One phenylalanine stands out at the binding site on this DUF6894 domain-containing protein from Rhizobium. It sits on a strand, and in the starting nanobody, residues from all three CDR loops gathered around it.

Target sequence: MKRYFFHVRNGPIFFQDLEGSIVKDLEAAIDEAQRSVKEIVADSTASGKPIGGQQFEIVDEAGIVWAIIQFKAFIPHSGAEALEWI

Starting nanobody: QVQLVESGGGLVQAGGSLRLACIASGRTLSNYVMAWFRQAPGKEREFVAAIMWSRSLRYYGESVKGRFTISRDNAKNTVYLQMNRLKPEDTAVYFCAADRLGGMSDEDLSEAEFWGQGTQVTVSS

That residue was target F15, contacted by binder V33, A50, M52, L57, Y59 and M104 (numbering is sequential along each chain, not an antibody scheme). Nearby, binder R58 paired its backbone with target Q16. Binder R55 and R100 formed salt bridges to E32 and D43 on a target helix, and binder D99 formed another to K49 in a target loop.

Every structure and outcome here is a computed prediction, with no experiment behind it. Each variant was built on, and compared with, the best design up to that point, called the current lead.

## Variant 1: CDR2 and CDR3

According to the structural model, L57->P/R100->N/M104->L decreased binding. Binder L57 had rested on target V8, F15 and D17, R100 had bridged to D43, and M104 had touched F15 and hydrogen-bonded to N10. The variant could not be placed reliably on the target, so no single swap could be blamed.

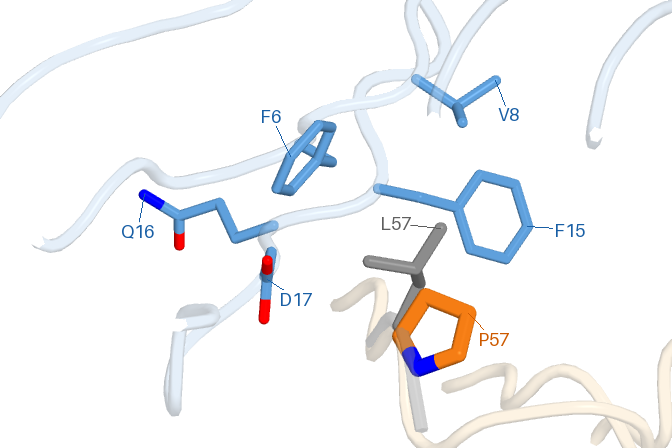
L57->P, laid onto the earlier pose near target V8, F15 and D17, with the old side chain gray, the new one orange and target residues blue. These views use one predicted model apiece and draw its polar contacts as dashes; the discussion ignores those that don't recur across predictions.

## Variant 2: two swaps in CDR3

What M104->L/E113->R did, basically, was leave predicted binding as it was. Binder L104 traded the methionine's contacts with target N10 and F15 for a backbone hydrogen bond to Q54, and L109 left target I13. R113 brought a positive charge near target K49, where the glutamate had made no lasting contact. These changes gave no net advantage, and the starting design remained the current lead.

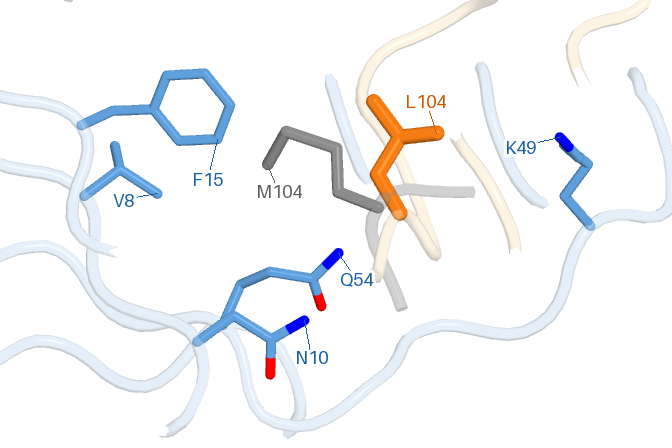
M104->L beside target N10, F15 and Q54.

## Variant 3: moving the arginines

For R55->F/R100->N/E113->R, the computed verdict on binding was steady. In CDR2, binder F55 gave up the arginine's salt bridge to target E32 and lay against F6, E32, S36 and F56. N100 hydrogen-bonded to target D43 and S44, while R113 took over the bridge to D43, though close to the like charge of K49. Small packing changes elsewhere ran both ways. Gains and losses may have cancelled, and nothing was carried forward.

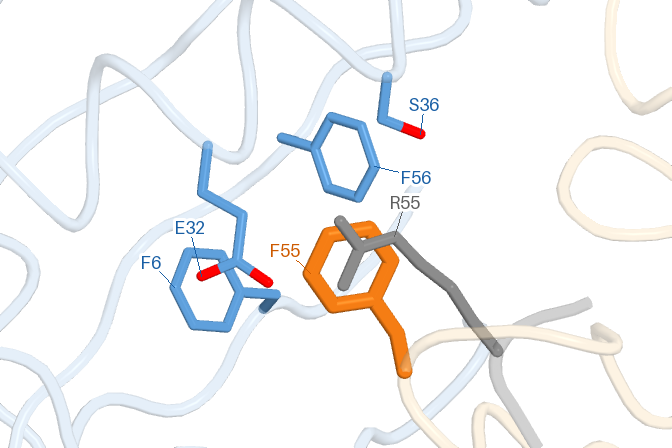
R55->F among target F6, E32, S36 and F56.

## Variant 4: alanine 50

Set against the current lead, A50->E was predicted to bind worse. The small CDR2 alanine had sat against target F15, and with glutamate there, no dependable pose emerged. A longer, charged side chain probably fitted badly against the ring, since burying a carboxylate without a partner is costly.

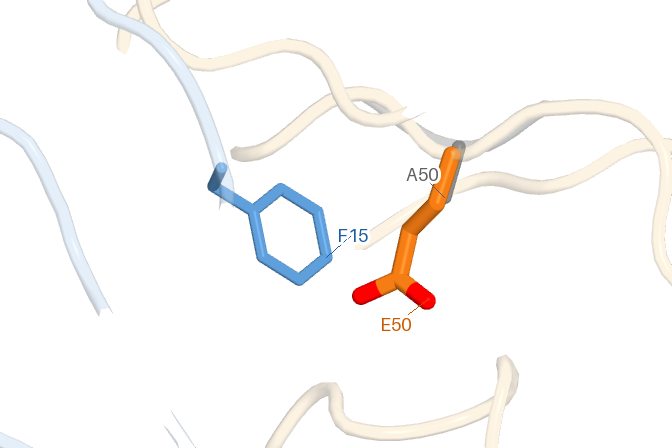
A50->E, laid onto the earlier pose beside target F15.

## Variant 5: tyrosine 59

There was reason to expect that Y59->W made binding weaker. Binder Y59 had stretched from CDR2 along target strand residues I13, F14 and F15. Tryptophan kept the aromatic character, but the model no longer settled on a binding mode, perhaps because the double ring was too large.

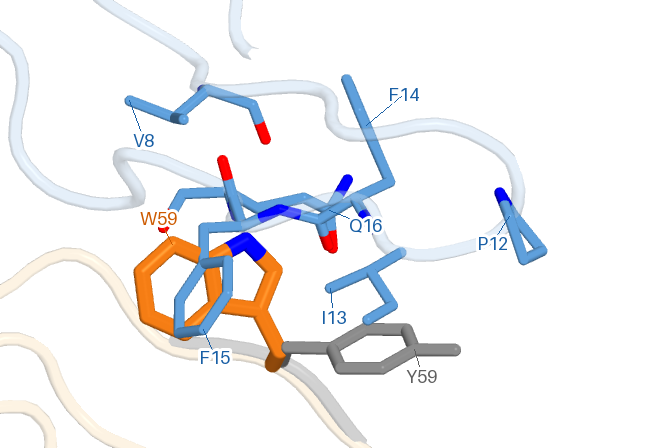
Y59->W, laid onto the earlier pose along target I13, F14 and F15.

## Variant 6: positions 55 and 106

For the R55->S/D106->F variant, the predicted affinity declined. Serine was too short to reproduce binder R55's reach to target E32 and F56, while D106 in CDR3 had only grazed target N10 and P12. Losing the long side chain was a plausible cause, but with two swaps and an uncertain pose, that remained an inference.

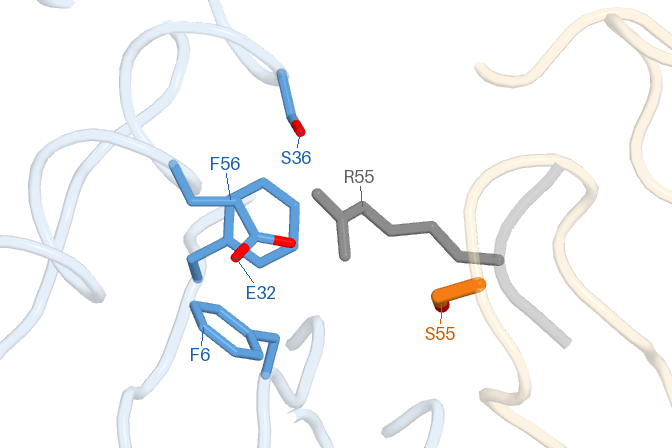
R55->S, laid onto the earlier pose near target E32, S36 and F56.

## Variant 7: isoleucine 51

In the structural model, I51->V left binding essentially unaffected. This CDR2 isoleucine had only brushed target F15, and valine made no consistent contact. Binder contacts with target V8, I13 and F14 also dropped away at little apparent cost. The position seemed peripheral, and the swap was not kept.

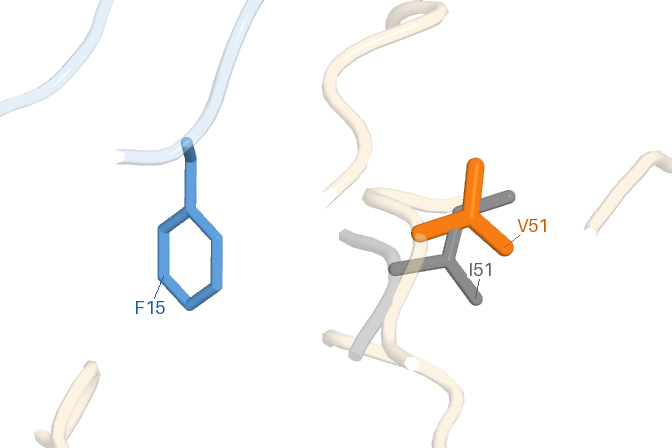
I51->V near target F15.

## Variant 8: positions 55, 57 and 100

What R55->F/L57->P/R100->N did was boost predicted binding by a large margin. Binder F55 nestled among target F6, F56, E32 and A33, a spot whose aromatic rings should suit another ring. P57 lay along target F15, Q16 and D17, giving up the leucine's contact with V8, and its rigidity may have helped shape CDR2. N100 exchanged the D43 salt bridge for a hydrogen bond to target S47. Binder S54 gained a hydrogen bond to S36, while contacts with target N10, F14 and L18 were lost.

All three swaps entered the current lead. Each had appeared earlier without benefit, so their value seemed to depend on their company.

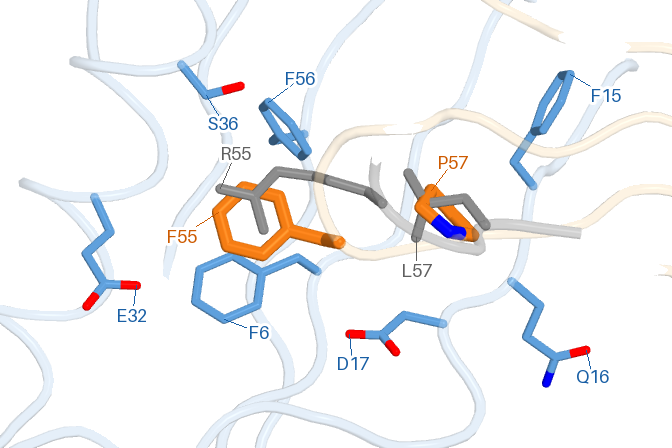
R55->F/L57->P against target F6, F15, Q16, D17, E32 and F56.

## Variant 9: serine 56

On S56->R, the computed verdict was that binding worsened sharply. Binder S56, between the new phenylalanine and proline, had made only glancing contact with target Q16 and E19. Arginine might have paired with the nearby acidic residues, yet the complex lost any well-defined pose. The old contacts did not explain this, though crowding of the loop was one possibility.

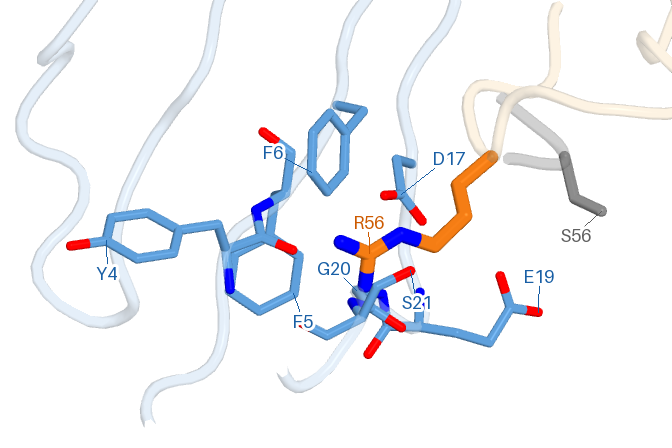
S56->R, laid onto the earlier pose near target F6, D17 and E19.

## Variant 10: positions 31 and 58

Relative to the current lead, N31->S/R58->T came out better in predicted binding. In CDR1, N31 had hydrogen-bonded to the backbone of target E39 and touched E39, I40 and D43. Serine stayed against I40 and D43 and hydrogen-bonded to D43, a natural role for a hydroxyl beside a carboxylate.

In CDR2, T58 lost the arginine's salt bridge to target E19 but kept the backbone pairing with Q16 and added a further hydrogen bond to that backbone. Threonine also generally suits an extended strand. Both swaps were carried forward and shared the credit.

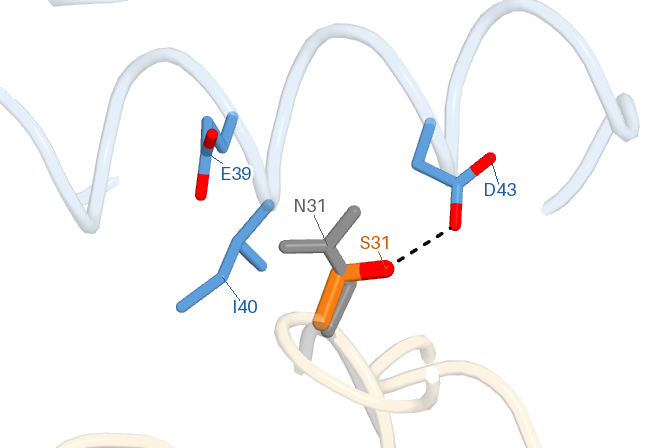
N31->S beside target E39, I40 and D43.

## Variant 11: arginines at 55 and 100

The model gave reason to expect that F55->R/N100->R made binding much weaker. Restoring both arginines removed the binder's ring from target F6 and F56, along with the hydrogen bond that N100 by then made to target S44. No convincing pose remained. As in variant 1, P57 was paired with R55, hinting that the proline relied on the phenylalanine.

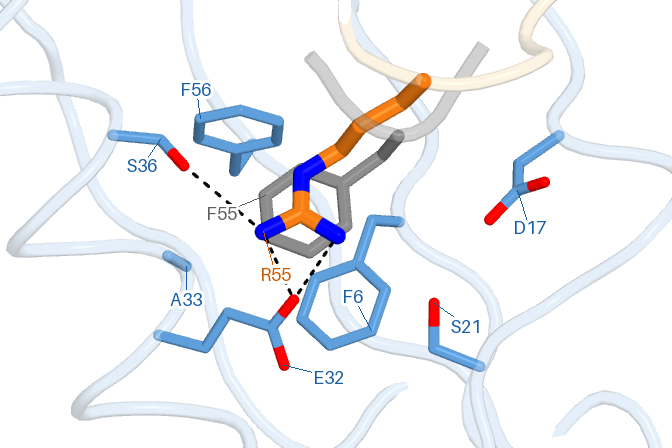
F55->R near target F6, E32, A33 and F56.

## Variant 12: proline 57

With P57->L, the modelled affinity declined steeply. Leucine actually touched more of the target, adding H7 and V8 to F15, Q16 and D17. However, binder F55 slipped from target F6 and E32 toward S36 and I40, and binder S54 lost its hydrogen bond to S36. This single swap isolated the proline's value, which probably lay in holding its CDR2 neighbours in position.

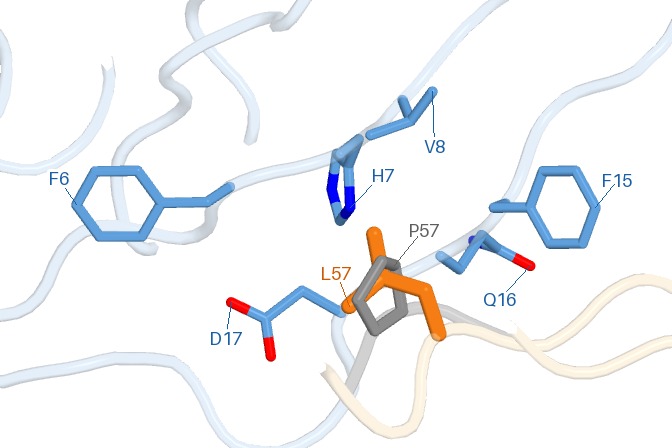
P57->L along target H7, V8, F15, Q16 and D17.

## Variant 13: positions 100 and 104

According to the model, N100->R/M104->V made little difference to binding. Binder R100 leaned on target D43 and S47 in place of the hydrogen bond to S44. The shorter V104 only skimmed the target, where methionine had reached V8, F15 and Q54. Neither swap was kept. Since arginine was tolerated at 100 here, position 55 was the likelier source of the loss in variant 11.

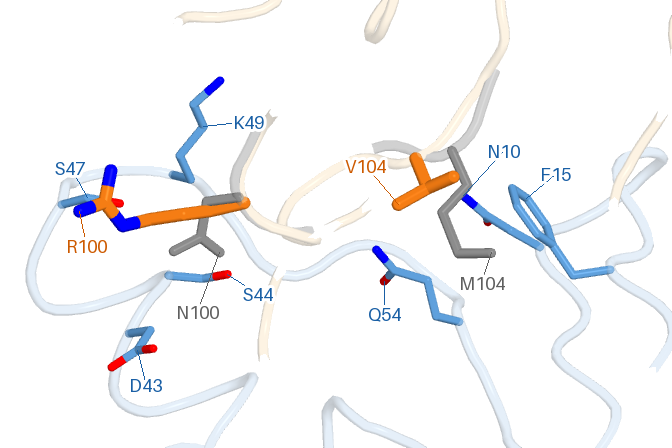
N100->R/M104->V near target F15, D43, S44, S47 and Q54.

## Variant 14: positions 59, 100 and 105

In essence, Y59->F/N100->Y/S105->G greatly reduced predicted binding. Without its hydroxyl, binder residue 59 kept target F15 but lost I13. Y100 rested on target K49 instead of hydrogen-bonding to S44, and G105, like the serine, stayed at the fringe. The whole binder shifted, losing the S54 hydrogen bond to target S36, P57's contact with Q16 and M104's with Q54. Any of the three swaps could have caused the movement.

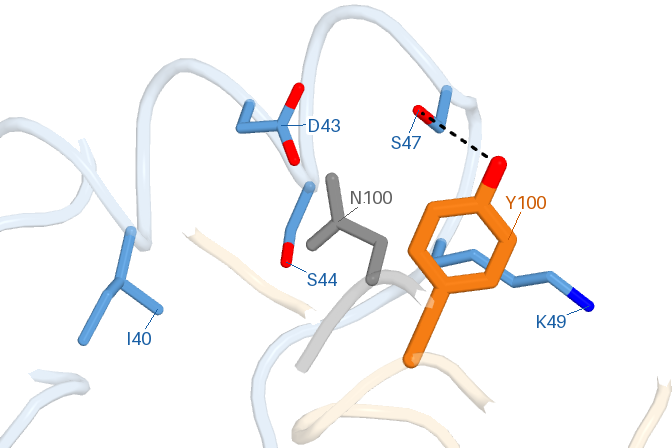
N100->Y near target D43, S44, S47 and K49.

## Variant 15: leucine 101

For L101->A, the computed verdict on binding was an improvement. The CDR3 leucine had pressed against target I40 and F71. Alanine kept I40 and gained a backbone hydrogen bond to target Q54, while binder G102 paired its backbone with target G52. Binder M52 moved from target V8 and F15 to F56, and S31 picked up E39. Trimming the side chain apparently let the CDR3 backbone approach closely enough to bond. This variant became the current lead.

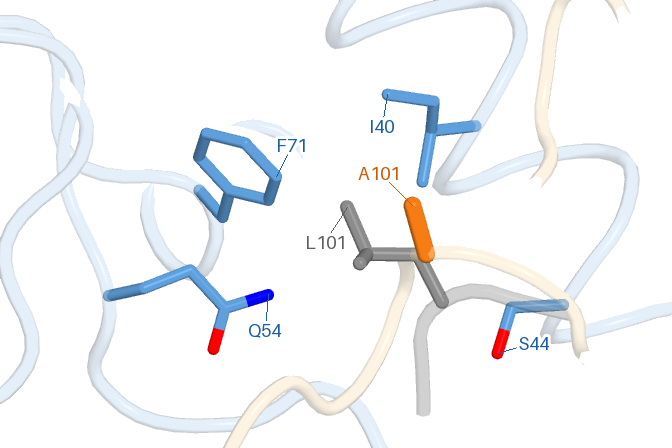
L101->A among target I40, Q54 and F71.

## Variant 16: glutamates at 32 and 57

Compared with the current lead, Y32->E/P57->E was predicted to be far worse. Binder Y32 in CDR1 had no regular target contact, whereas P57 had lain along target F15, Q16 and D17. The variant's placement was unreliable. Losing the proline's constraint and bringing an acid near D17 were both plausible penalties, although Y32 might also have supported the binder's own loops.

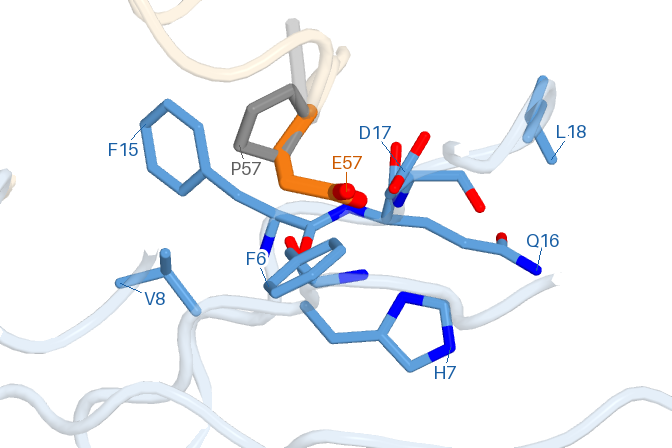
P57->E, laid onto the earlier pose near target F15, Q16 and D17.

## Variant 17: positions 57 and 58

The expectation for P57->T/T58->E was weaker binding. Binder T57 kept the proline's contacts, added target H7 and hydrogen-bonded to the backbone of F6. E58 retained the backbone pairing with target Q16 but lost the threonine's extra bond. Binder V33 left F15, and F55 drifted from target A33 toward S36. The drift echoed variant 12, though either swap could have contributed.

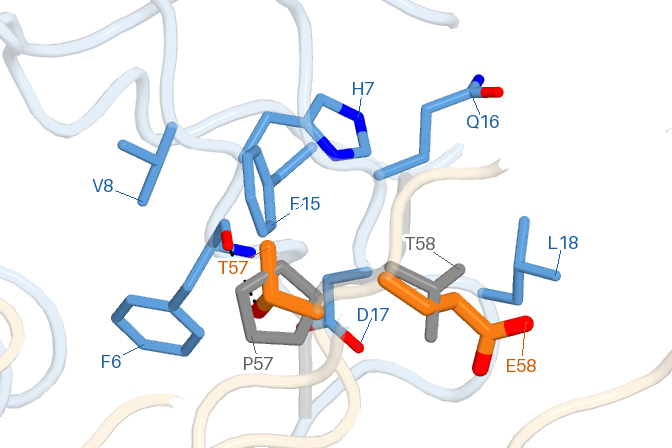
P57->T/T58->E along target F6, H7, F15, Q16 and D17.

## Variant 18: glycine 103

For the G103->L variant, predicted affinity held steady. This CDR3 glycine had hovered near target K49, P50, G52 and Q54. Leucine settled on P50, and binder N100 gained a hydrogen bond to the backbone of target I40. There was apparently room for bulk but no clear reward, and glycine stayed.

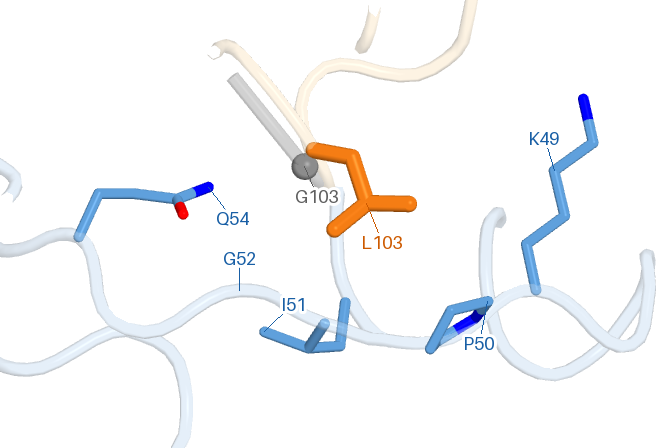
G103->L beside target K49, P50, G52 and Q54.

## The resulting design and its target

The best design overall was variant 15, carrying N31->S/R55->F/L57->P/R58->T/R100->N/L101->A. It had a confidently modelled interface and was predicted to bind far better than the starting nanobody.

Final sequence: QVQLVESGGGLVQAGGSLRLACIASGRTLSSYVMAWFRQAPGKEREFVAAIMWSFSPTYYGESVKGRFTISRDNAKNTVYLQMNRLKPEDTAVYFCAADNAGGMSDEDLSEAEFWGQGTQVTVSS

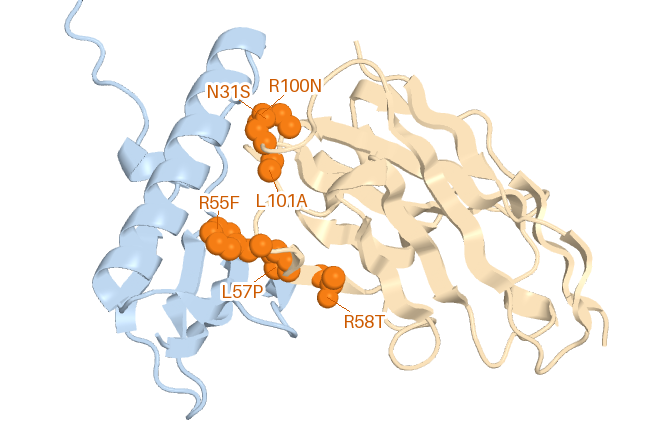
The whole final complex, with the target pale blue, the binder pale orange and the side chains that differ from the start as orange spheres.

The predictions favored an interface built around CDR2, with phenylalanine at binder 55 against target F6 and F56, and proline at 57 along F15 to D17. The two appeared to work as a pair. Beside them, S54 bonded to target S36, and T58, adopted together with S31, bonded to the backbone of Q16. Target F15 remained covered by binder V33, A50, P57, Y59 and M104.

Along the target helix, the favored design used small polar side chains, with binder S30 bonding to E39 and S31 to D43. In CDR3, the model preferred alanine over leucine at 101, with backbone bonds from 101 and 102 to target Q54 and G52. Binder D99 kept its salt bridge to K49, while the three starting arginine bridges proved dispensable. Positions 51, 100, 103 and 104 tolerated some change.

The predictions argued against an acid at binder 50, tryptophan at 59, arginine at 56, and replacing F55 or P57 once both were present. Overall, they favored compact side chains that appeared to seat the loops closely, with one well-placed aromatic ring against target F6 and F56.